Substitutions in a minibinder against malonate decarboxylase holo-[acyl-carrier-protein] synthase

The surface covered by this 87-residue minibinder combined exposed hydrophobic side chains on beta strands with a loop carrying a proline between two acidic residues, amid a scattering of arginines and lysines. It belonged to malonate decarboxylase holo-[acyl-carrier-protein] synthase from Oxalobacteraceae. All structures were computer models, and all binding effects were predicted from them rather than measured.

Target sequence: MPATSTQRTARHQLVWLDACGWQAALASARPEHQPALQQWQHQQAPLVVRRREPDARADQICLGLPLPPDAVSGNKLRIGLRAARQHIARIKPALPLHLALGVDMPWQPVLLEFARAAQPFRLQVYGSLAMQVITGLPYLSARSDIDLLFHPRSAAQLEQCMGVLAQYAARLPLDGEIVFPGDQAVAWKEWQLAQASRAKVLVKASDGVRLSDTASLLATLEQH

Starting binder: MISDAERAERLLALLMYLRDEYGGPFSYPQGISRETFRRYVERAARQLGAELSAELMELIIRAYVDGDEEAAEELRREVRRLRRARR

The predicted pose of the binder on its target:
């Protein structure tokens, strides 16, 4: 089903543009970014949904094209662009973790073990790991994290998943977000620390950012 | 009135948000003007209740928009200071 003005997008979803969308993106792009955009279009590679920028029009979504890290500096460039919702040809959720297990990294055997332990949580990945699997380009380096997305359905499930993450955190470079109802994202390491110290957590949502206590976020899991 | 630790927490939250959304000082997405990015930072600061000095704002702009490596290093030092002050 094509995207419409009533269809909501969530951060980290994968988006493919139709020809009109690419034409508009290329027309508005800075000259130095046009070769990368043309290559992306040719490869039919997805763009990644970002948080809405304040001056984006209501009919637009904010997208990013994450380039592989620079081989010398290690810098990661993300080309920002916007597309009208009507020009989204395809949208998919972030890549499921089970599709990202065949990577050539020293921690790969531990990742297999973790994936089995975390199977009930149906984790997804984004960032360097996801992009390398999707594109085949060299996104991963010795310093790369495994960026996970977790959508808890209950406080009990969240607690169980946090336990598995903590069990593996010394052996895998785990990072990523817990996504509460309403596309409210909190870094899992920040959540872990806040549980111990009752500190507030940074919440990233479609309408901006805020600091929140953990109790308020947990309450969203109890309202069905 | 908020404590020094609370001020540090809010500023740290702002800096971490900017890094996550814009790829950090060395990875800034191209095409945004200094004025536009300033507005985005000011909005995020208001949303987080972060008290953002003119000096820190200029440091953020130099690091993210101008690609100033010295500013980026100073910003990293500020993050480390804020982490300590939050404790």
């Amino acid at each position: 089903m094509p995207a419409t003005s009533t269809q909501r997008t969530a951060r980290h979803q994968l988006v493919w543009l139709d020809a009109c969308g690419w034409q508009a993106a290329l027309a508005s792009a800075r000259p130095e970014h046009q070769p990368a955009l043309q290559q992306w279009q040719h490869q039919q590679a997805p763009l990644v949904v970002r948080r809405r920028e304040p001056d984006a029009r209501a009919d637009q979504i904010c997208l990013g094209l994450p380039l592989p890290p620079d081989a010398v500096s290690g810098n990661k460039l993300r080309i920002g662009l916007r597309a009208a919702r009507q020009h989204i040809a395809r949208i998919k959720p972030a890549l499921p973790l089970h599709l990202a297990l065949g990577v050539d990294m020293p921690w790969q055997p531990v990742l297999l073990e973790f994936a089995r332990a975390a199977q009930p949580f149906r984790l997804q990945v984004y960032g360097s790991l996801a992009m390398q699997v999707i594109t085949g380009l060299p996104y991963l380096s010795a310093r790369s994290d495994i960026d996970l997305l977790f959508h808890p359905r209950s406080a009990a499930q969240l607690e169980q998943c946090m336990g598995v993450l903590a069990q593996y955190a010394a052996r895998l470079p785990l990072d990523g977000e817990i996504v509460f109802p309403g596309d409210q994202a909190v870094a899992w390491k920040e959540w872990q620390l806040a549980q111990a110290s009752r500190a507030k957590v940074l919440v990233k949502a479609s309408d901006g950012v805020r600091l929140s206590d953990t109790a308020s976020l947990l309450a969203t899991l109890e309202q069905h | 009135m908020i404590s020094d630790a609370e001020r540090a927490e809010r500023l740290l939250a702002l800096l971490m948000y900017l890094r996550d959304e814009y790829g950090g000082p060395f990875s800034y997405p191209q095409g945004i003007s200094r004025e536009t990015f300033r507005r985005y930072v000011e909005r995020a600061a208001r949303q987080l209740g972060a008290e953002l000095s003119a000096e820190l704002m200029e440091l953020i702009i130099r690091a993210y928009v101008d690609g100033d490596e010295e500013a980026a290093e100073e910003l990293r030092r500020e993050v480390r200071r804020l982490r300590r002050a939050r404790r």

In the starting model, binder residues Ala13 and Tyr17 in helix 1 and Gln47 and Leu48 in helix 2 covered the patch formed by target Leu202, Val209 and Leu211. Binder Arg39, Tyr40 and Arg43, also in helix 2, faced the target loop from Glu53 to Asp55. Each mutant was made from, and compared with, the best design so far, called the template.

1. The binder was changed by L48Q, at a helix 2 leucine that rested against target Leu202, Val209 and Arg210. What followed was a large predicted impairment of binding. The mutant could not be placed reliably on the target, but a polar amide was probably a poor replacement for leucine on this hydrophobic patch.

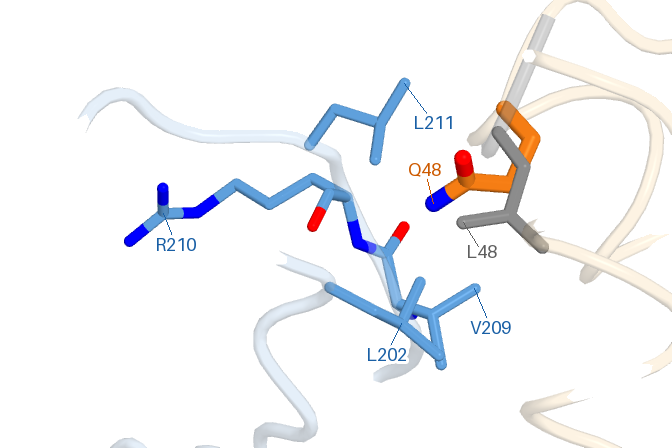
L48Q, with the old side chain in gray, the new one in orange, and target Leu202, Val209, Arg210 and Leu211 in blue. Here and below, any dashes link polar atoms that lie close in one sampled model; the text counts only contacts that most of the models share.

2. L48D put a carboxylate in place of the same leucine, beside target Leu202, Val209 and Arg210. This substitution greatly weakened predicted binding. No dependable binding geometry emerged. Any attraction to Arg210 was presumably outweighed by the lost packing and the cost of stripping water from a charge.

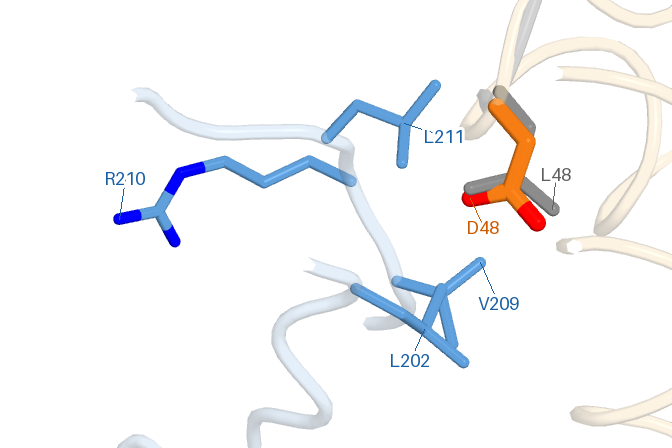
L48D overlaid on the template's pose, with target Leu202, Val209, Arg210 and Leu211.

3. Y17R+Y40F+L48K altered that leucine and both interface tyrosines. Tyr17 had hydrogen-bonded to target Arg51 and lain against it, Lys204 and Val209; Tyr40 had covered target Glu53, Pro54 and Asp55 and hydrogen-bonded to Asp55 and Arg82. The combined change decreased the binder's predicted affinity. Its placement was uncertain and no substitution could be singled out, although new positive charges seemed ill suited to a hydrophobic patch with a basic rim.

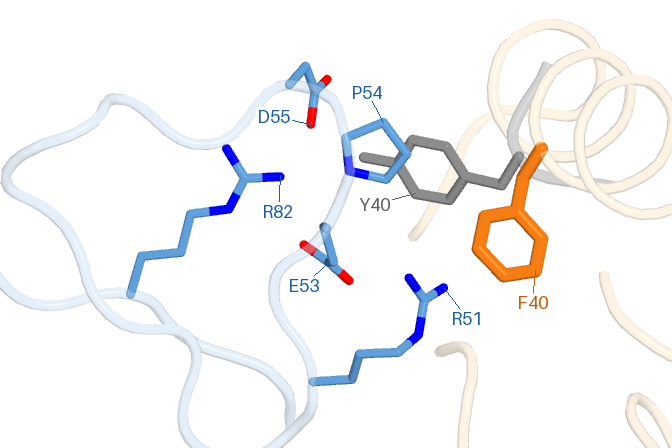
Y40F overlaid on the template's pose, with target Arg51, Glu53, Pro54, Asp55 and Arg82.

4. Y17F+F26N+S27G removed the hydroxyl that Tyr17 offered target Arg51 and changed two binder loop residues: Phe26, which grazed target Asn75, and Ser27, which skimmed Asn75 through Arg78. With these introduced, predicted binding held about steady, and the template was kept. Phe17 still lay against Arg51 and Val209, the new loop residues made only light contact, and binder Glu21 gained a backbone hydrogen bond to target Arg78. The hydroxyl appeared dispensable, though opposing effects could have cancelled.

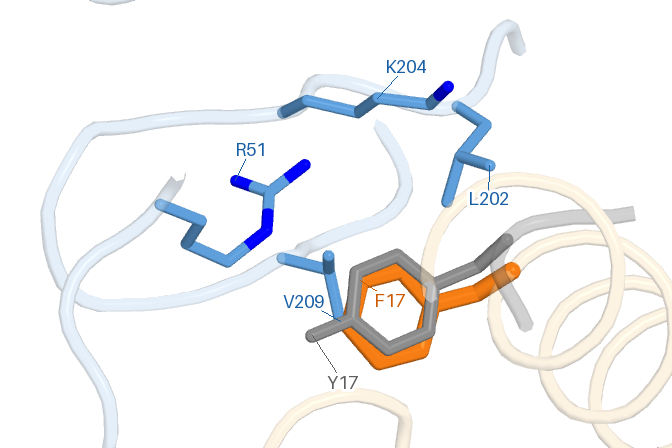
Y17F with target Arg51, Leu202, Lys204 and Val209.

5. R39F+Y40F+A44K fell in helix 2, where Arg39 formed a salt bridge with target Asp55, Tyr40 hydrogen-bonded to Asp55 and Arg82, and Ala44 just reached Val209. This mutant showed far poorer binding in the prediction. Its contacts could not be assigned with confidence. Losing the polar links to Asp55 and crowding a lysine into alanine's space were both plausible causes, but could not be separated.

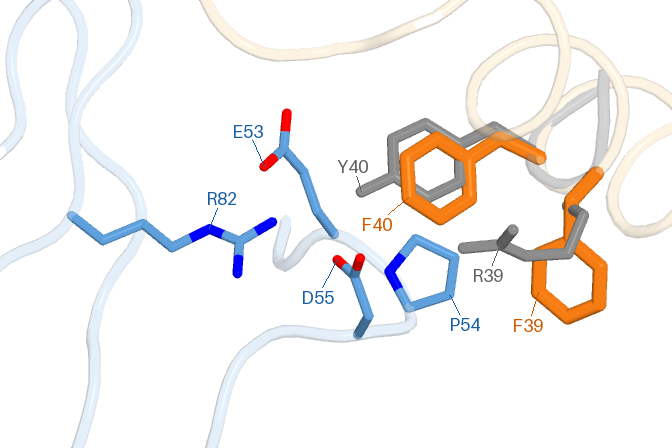
Y40F and R39F overlaid on the template's pose, with target Glu53, Pro54, Asp55 and Arg82.

6. R10W replaced a helix 1 arginine that only brushed target Leu211. When it was applied, computed binding went down. The model gave no trustworthy arrangement of the complex, and so slight an original contact did not explain the loss.

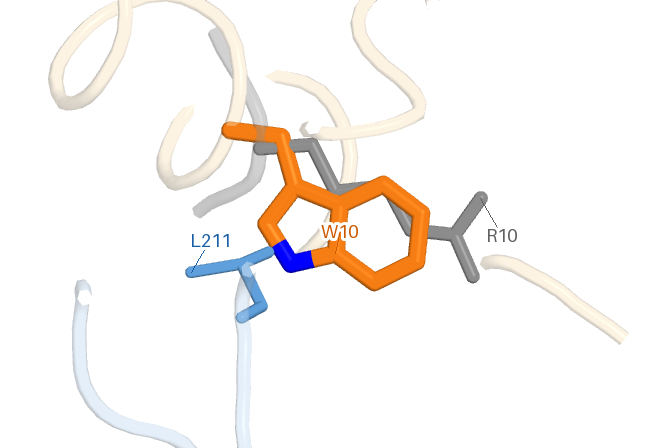
R10W beside target Leu211.

7. The binder was changed by L48G, deleting the side chain that met target Leu202, Val209 and Arg210. The predicted result was a large impairment. No reliable docking emerged. Glycine can destabilize a helix, but the simplest reading of glutamine, aspartate and glycine together was that this position needed leucine's nonpolar bulk.

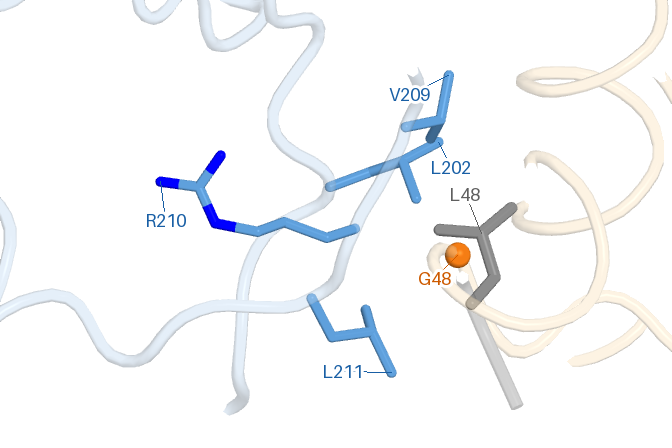
L48G with target Leu202, Val209, Arg210 and Leu211.

8. F26S exchanged the loop phenylalanine, in glancing contact with target Asn75, for a small polar residue. The substitution left predicted binding essentially as it was and was not carried forward. Serine touched Asn75 just as lightly, suggesting that the ring contributed little in this template.

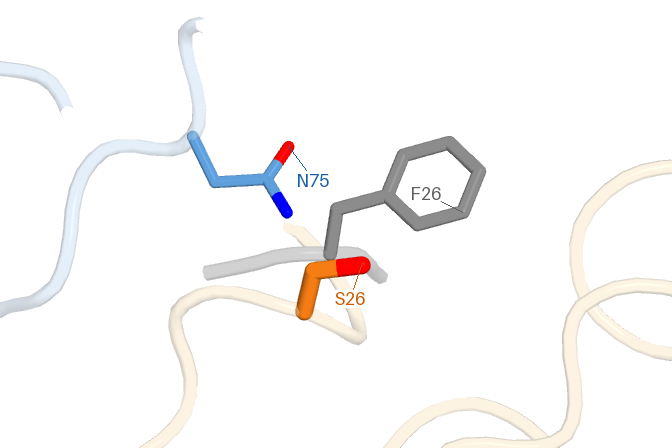
F26S beside target Asn75.

9. D20S removed a helix 1 carboxylate that formed a salt bridge with target Lys204. This change increased the binder's predicted affinity, and the mutant became the template. Ser20 hydrogen-bonded to Lys204, while neighbouring binder Glu21 took up a salt bridge with it. The lysine thus kept an acidic partner, and a neutral serine may have been cheaper to desolvate than aspartate.

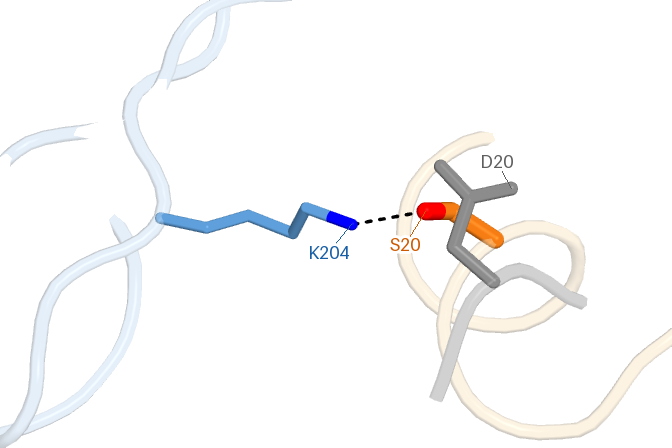
D20S beside target Lys204.

10. A44M lengthened the helix 2 alanine that lay just within reach of target Val209. On introducing it, we saw looser predicted binding. Methionine made only marginal contact with target Arg51 and Val209, and the salt bridge from binder Glu21 to target Lys204 disappeared. The added bulk probably disturbed its surroundings without finding useful packing.

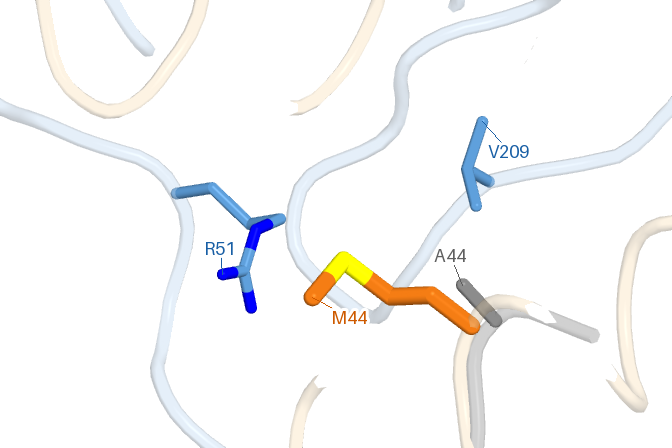
A44M with target Arg51 and Val209.

11. S27V+R43H+A85E spanned the binder loop, helix 2 and helix 4. In this template Ser27 and Ala85 had no persistent target contact, while Arg43 leaned on target Pro54 and hydrogen-bonded to the backbone of Asp207. The mutant showed better predicted binding, and all three substitutions entered the template. His43 kept the Pro54 contact without the hydrogen bond, Val27 lightly met target Lys76, Leu77 and Arg78, and Glu85 stayed off the interface. These contacts did not clearly explain the gain or assign it to any one substitution.

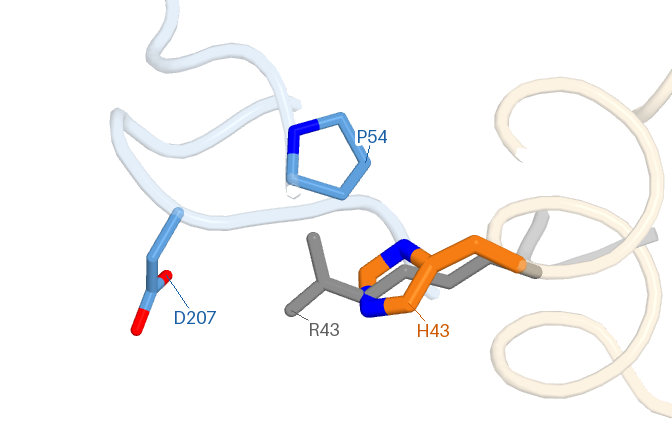
R43H with target Pro54 and Asp207.

12. Y40M replaced the tyrosine lying across target Glu53, Pro54 and Asp55 and hydrogen-bonding to Asp55 and Arg82. With it applied, computed binding fell steeply. Methionine retained only the packing against Glu53. A flexible nonpolar chain apparently could not stand in for a flat ring tipped with a hydroxyl.

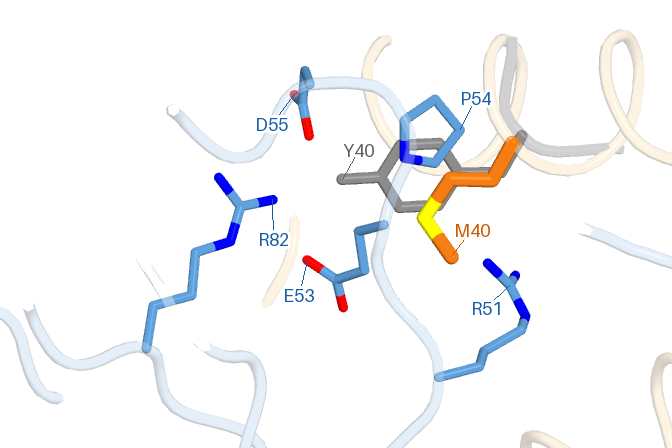
Y40M with target Arg51, Glu53, Pro54, Asp55 and Arg82.

13. The binder was changed by Y40S, at the same tyrosine bridging the target's acidic loop and Arg82. An impairment of predicted binding followed. Serine made only faint contact with target Arg51, Glu53 and Pro54, its hydroxyl presumably too close to the backbone to reach tyrosine's partners. The contacts did not reveal why it cost less than methionine.

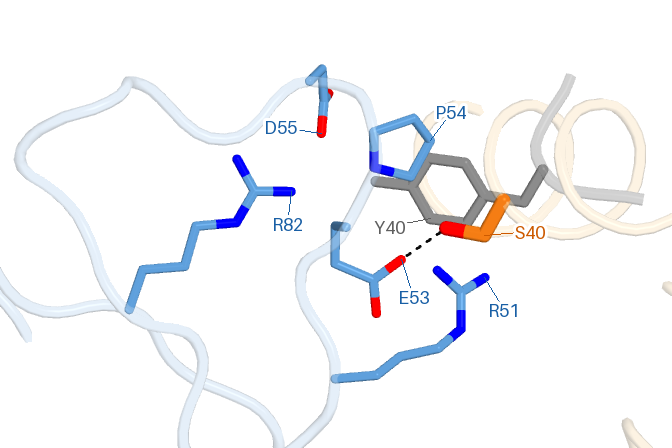
Y40S with target Arg51, Glu53, Pro54, Asp55 and Arg82.

14. A13V enlarged the helix 1 alanine seated against target Leu211. The substitution weakened modelled binding. Valine kept that contact and also reached target Leu202, so added contact did not ensure a gain. Its branched side chain may have crowded a close fit or suited this turn of helix less well.

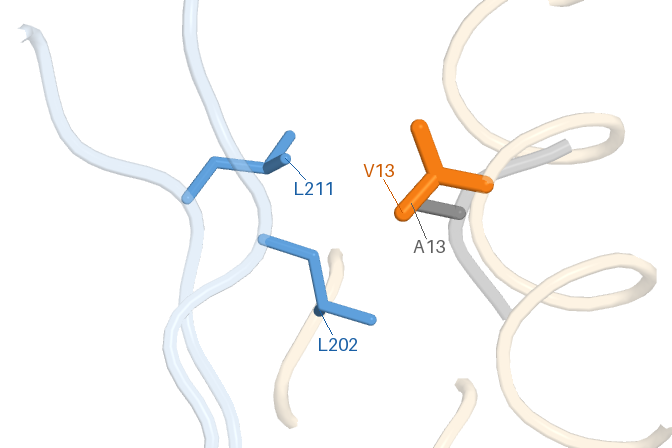
A13V with target Leu202 and Leu211.

15. Y17V put a small aliphatic residue in place of the helix 1 tyrosine that hydrogen-bonded to target Arg51 and lay against Arg51, Lys204 and Val209. The change greatly increased predicted affinity and was carried into the template. Val17 nestled against target Leu202 and Val209. Further along, the backbones of binder Ser20 and Gly23 gained hydrogen bonds to target Arg78, and binder Gly24 paired with the backbone of target Lys76. Since the earlier mutant containing Phe17 had changed little, shedding the ring probably mattered more than losing the hydroxyl, perhaps by letting helix 1 and the following loop settle closer.

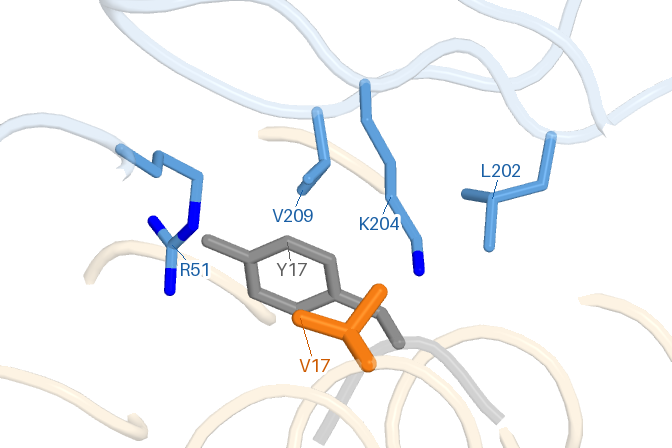
Y17V with target Arg51, Leu202, Lys204 and Val209.

16. P25M altered a binder loop proline that sat against target Asn75 and Leu77 and shared a main-chain hydrogen bond with Arg78. When it was introduced, predicted binding stayed about level, and the template was retained. Methionine preserved those contacts, although the backbone bonds from binder Ser20 to target Arg78 and from binder Gly24 to target Lys76 were lost. Either nonpolar side chain seemed adequate here.

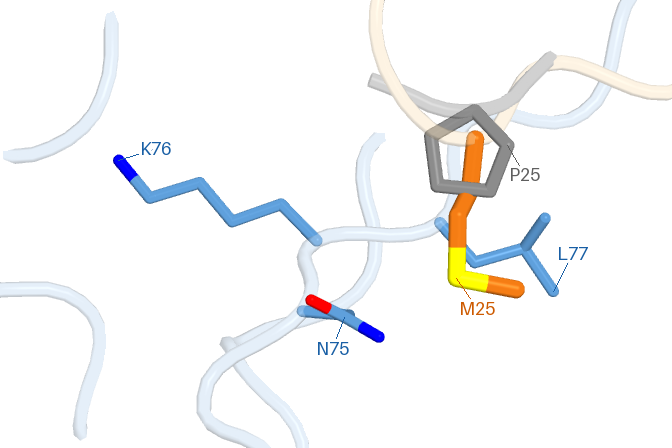
P25M with target Asn75, Lys76 and Leu77.

The best design overall was mutant 15, carrying Y17V+D20S+S27V+R43H+A85E. It was predicted to bind far better than the starting binder, and its interface was modelled with confidence.

Final binder: MISDAERAERLLALLMVLRSEYGGPFVYPQGISRETFRRYVEHAARQLGAELSAELMELIIRAYVDGDEEAAEELRREVRRLRRERR

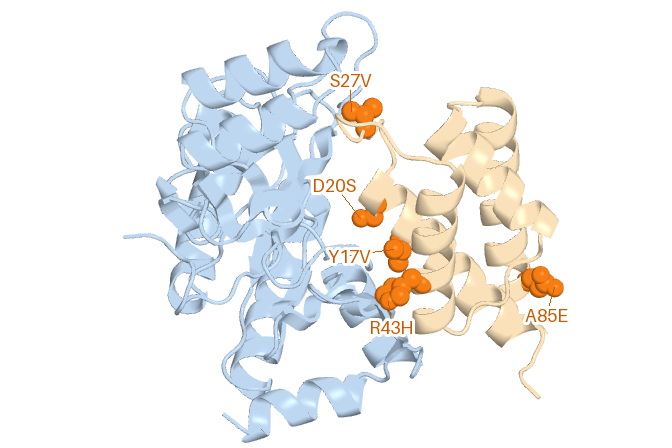
The final complex, with the target in pale blue, the binder in pale orange, and the side chains that differ from the start as orange spheres.

The predictions favored two anchors on binder helix 2: a hydrophobic leucine at 48 against target Val209 and Arg210, and a tyrosine at 40, with its ring over Glu53 to Asp55 and hydrogen bonds to Asp55 and Arg82. Binder Gln47, never varied, bonded to the backbone of target Asp207 and Val209. On helix 1, the preference was for compact side chains: alanine at 13 against target Leu211, valine at 17 against Leu202 and Val209, and serine at 20 for Lys204. Beside them, acidic Glu21 paired with target Arg50 and Arg51 in the final model.

That model also laid the binder loop from Gly23 to Pro29 along the target, with Gly24, Pro25 and Val27 making main-chain hydrogen bonds to the target stretch from Lys76 to Gly80. Binder Phe26 now packed against target Arg50, Arg78 and Gly80, so its earlier tolerance of substitution may no longer have held. The predictions argued against polar residues or glycine at binder position 48, methionine or serine at 40, tryptophan at 10, and extra bulk at 13 or 44.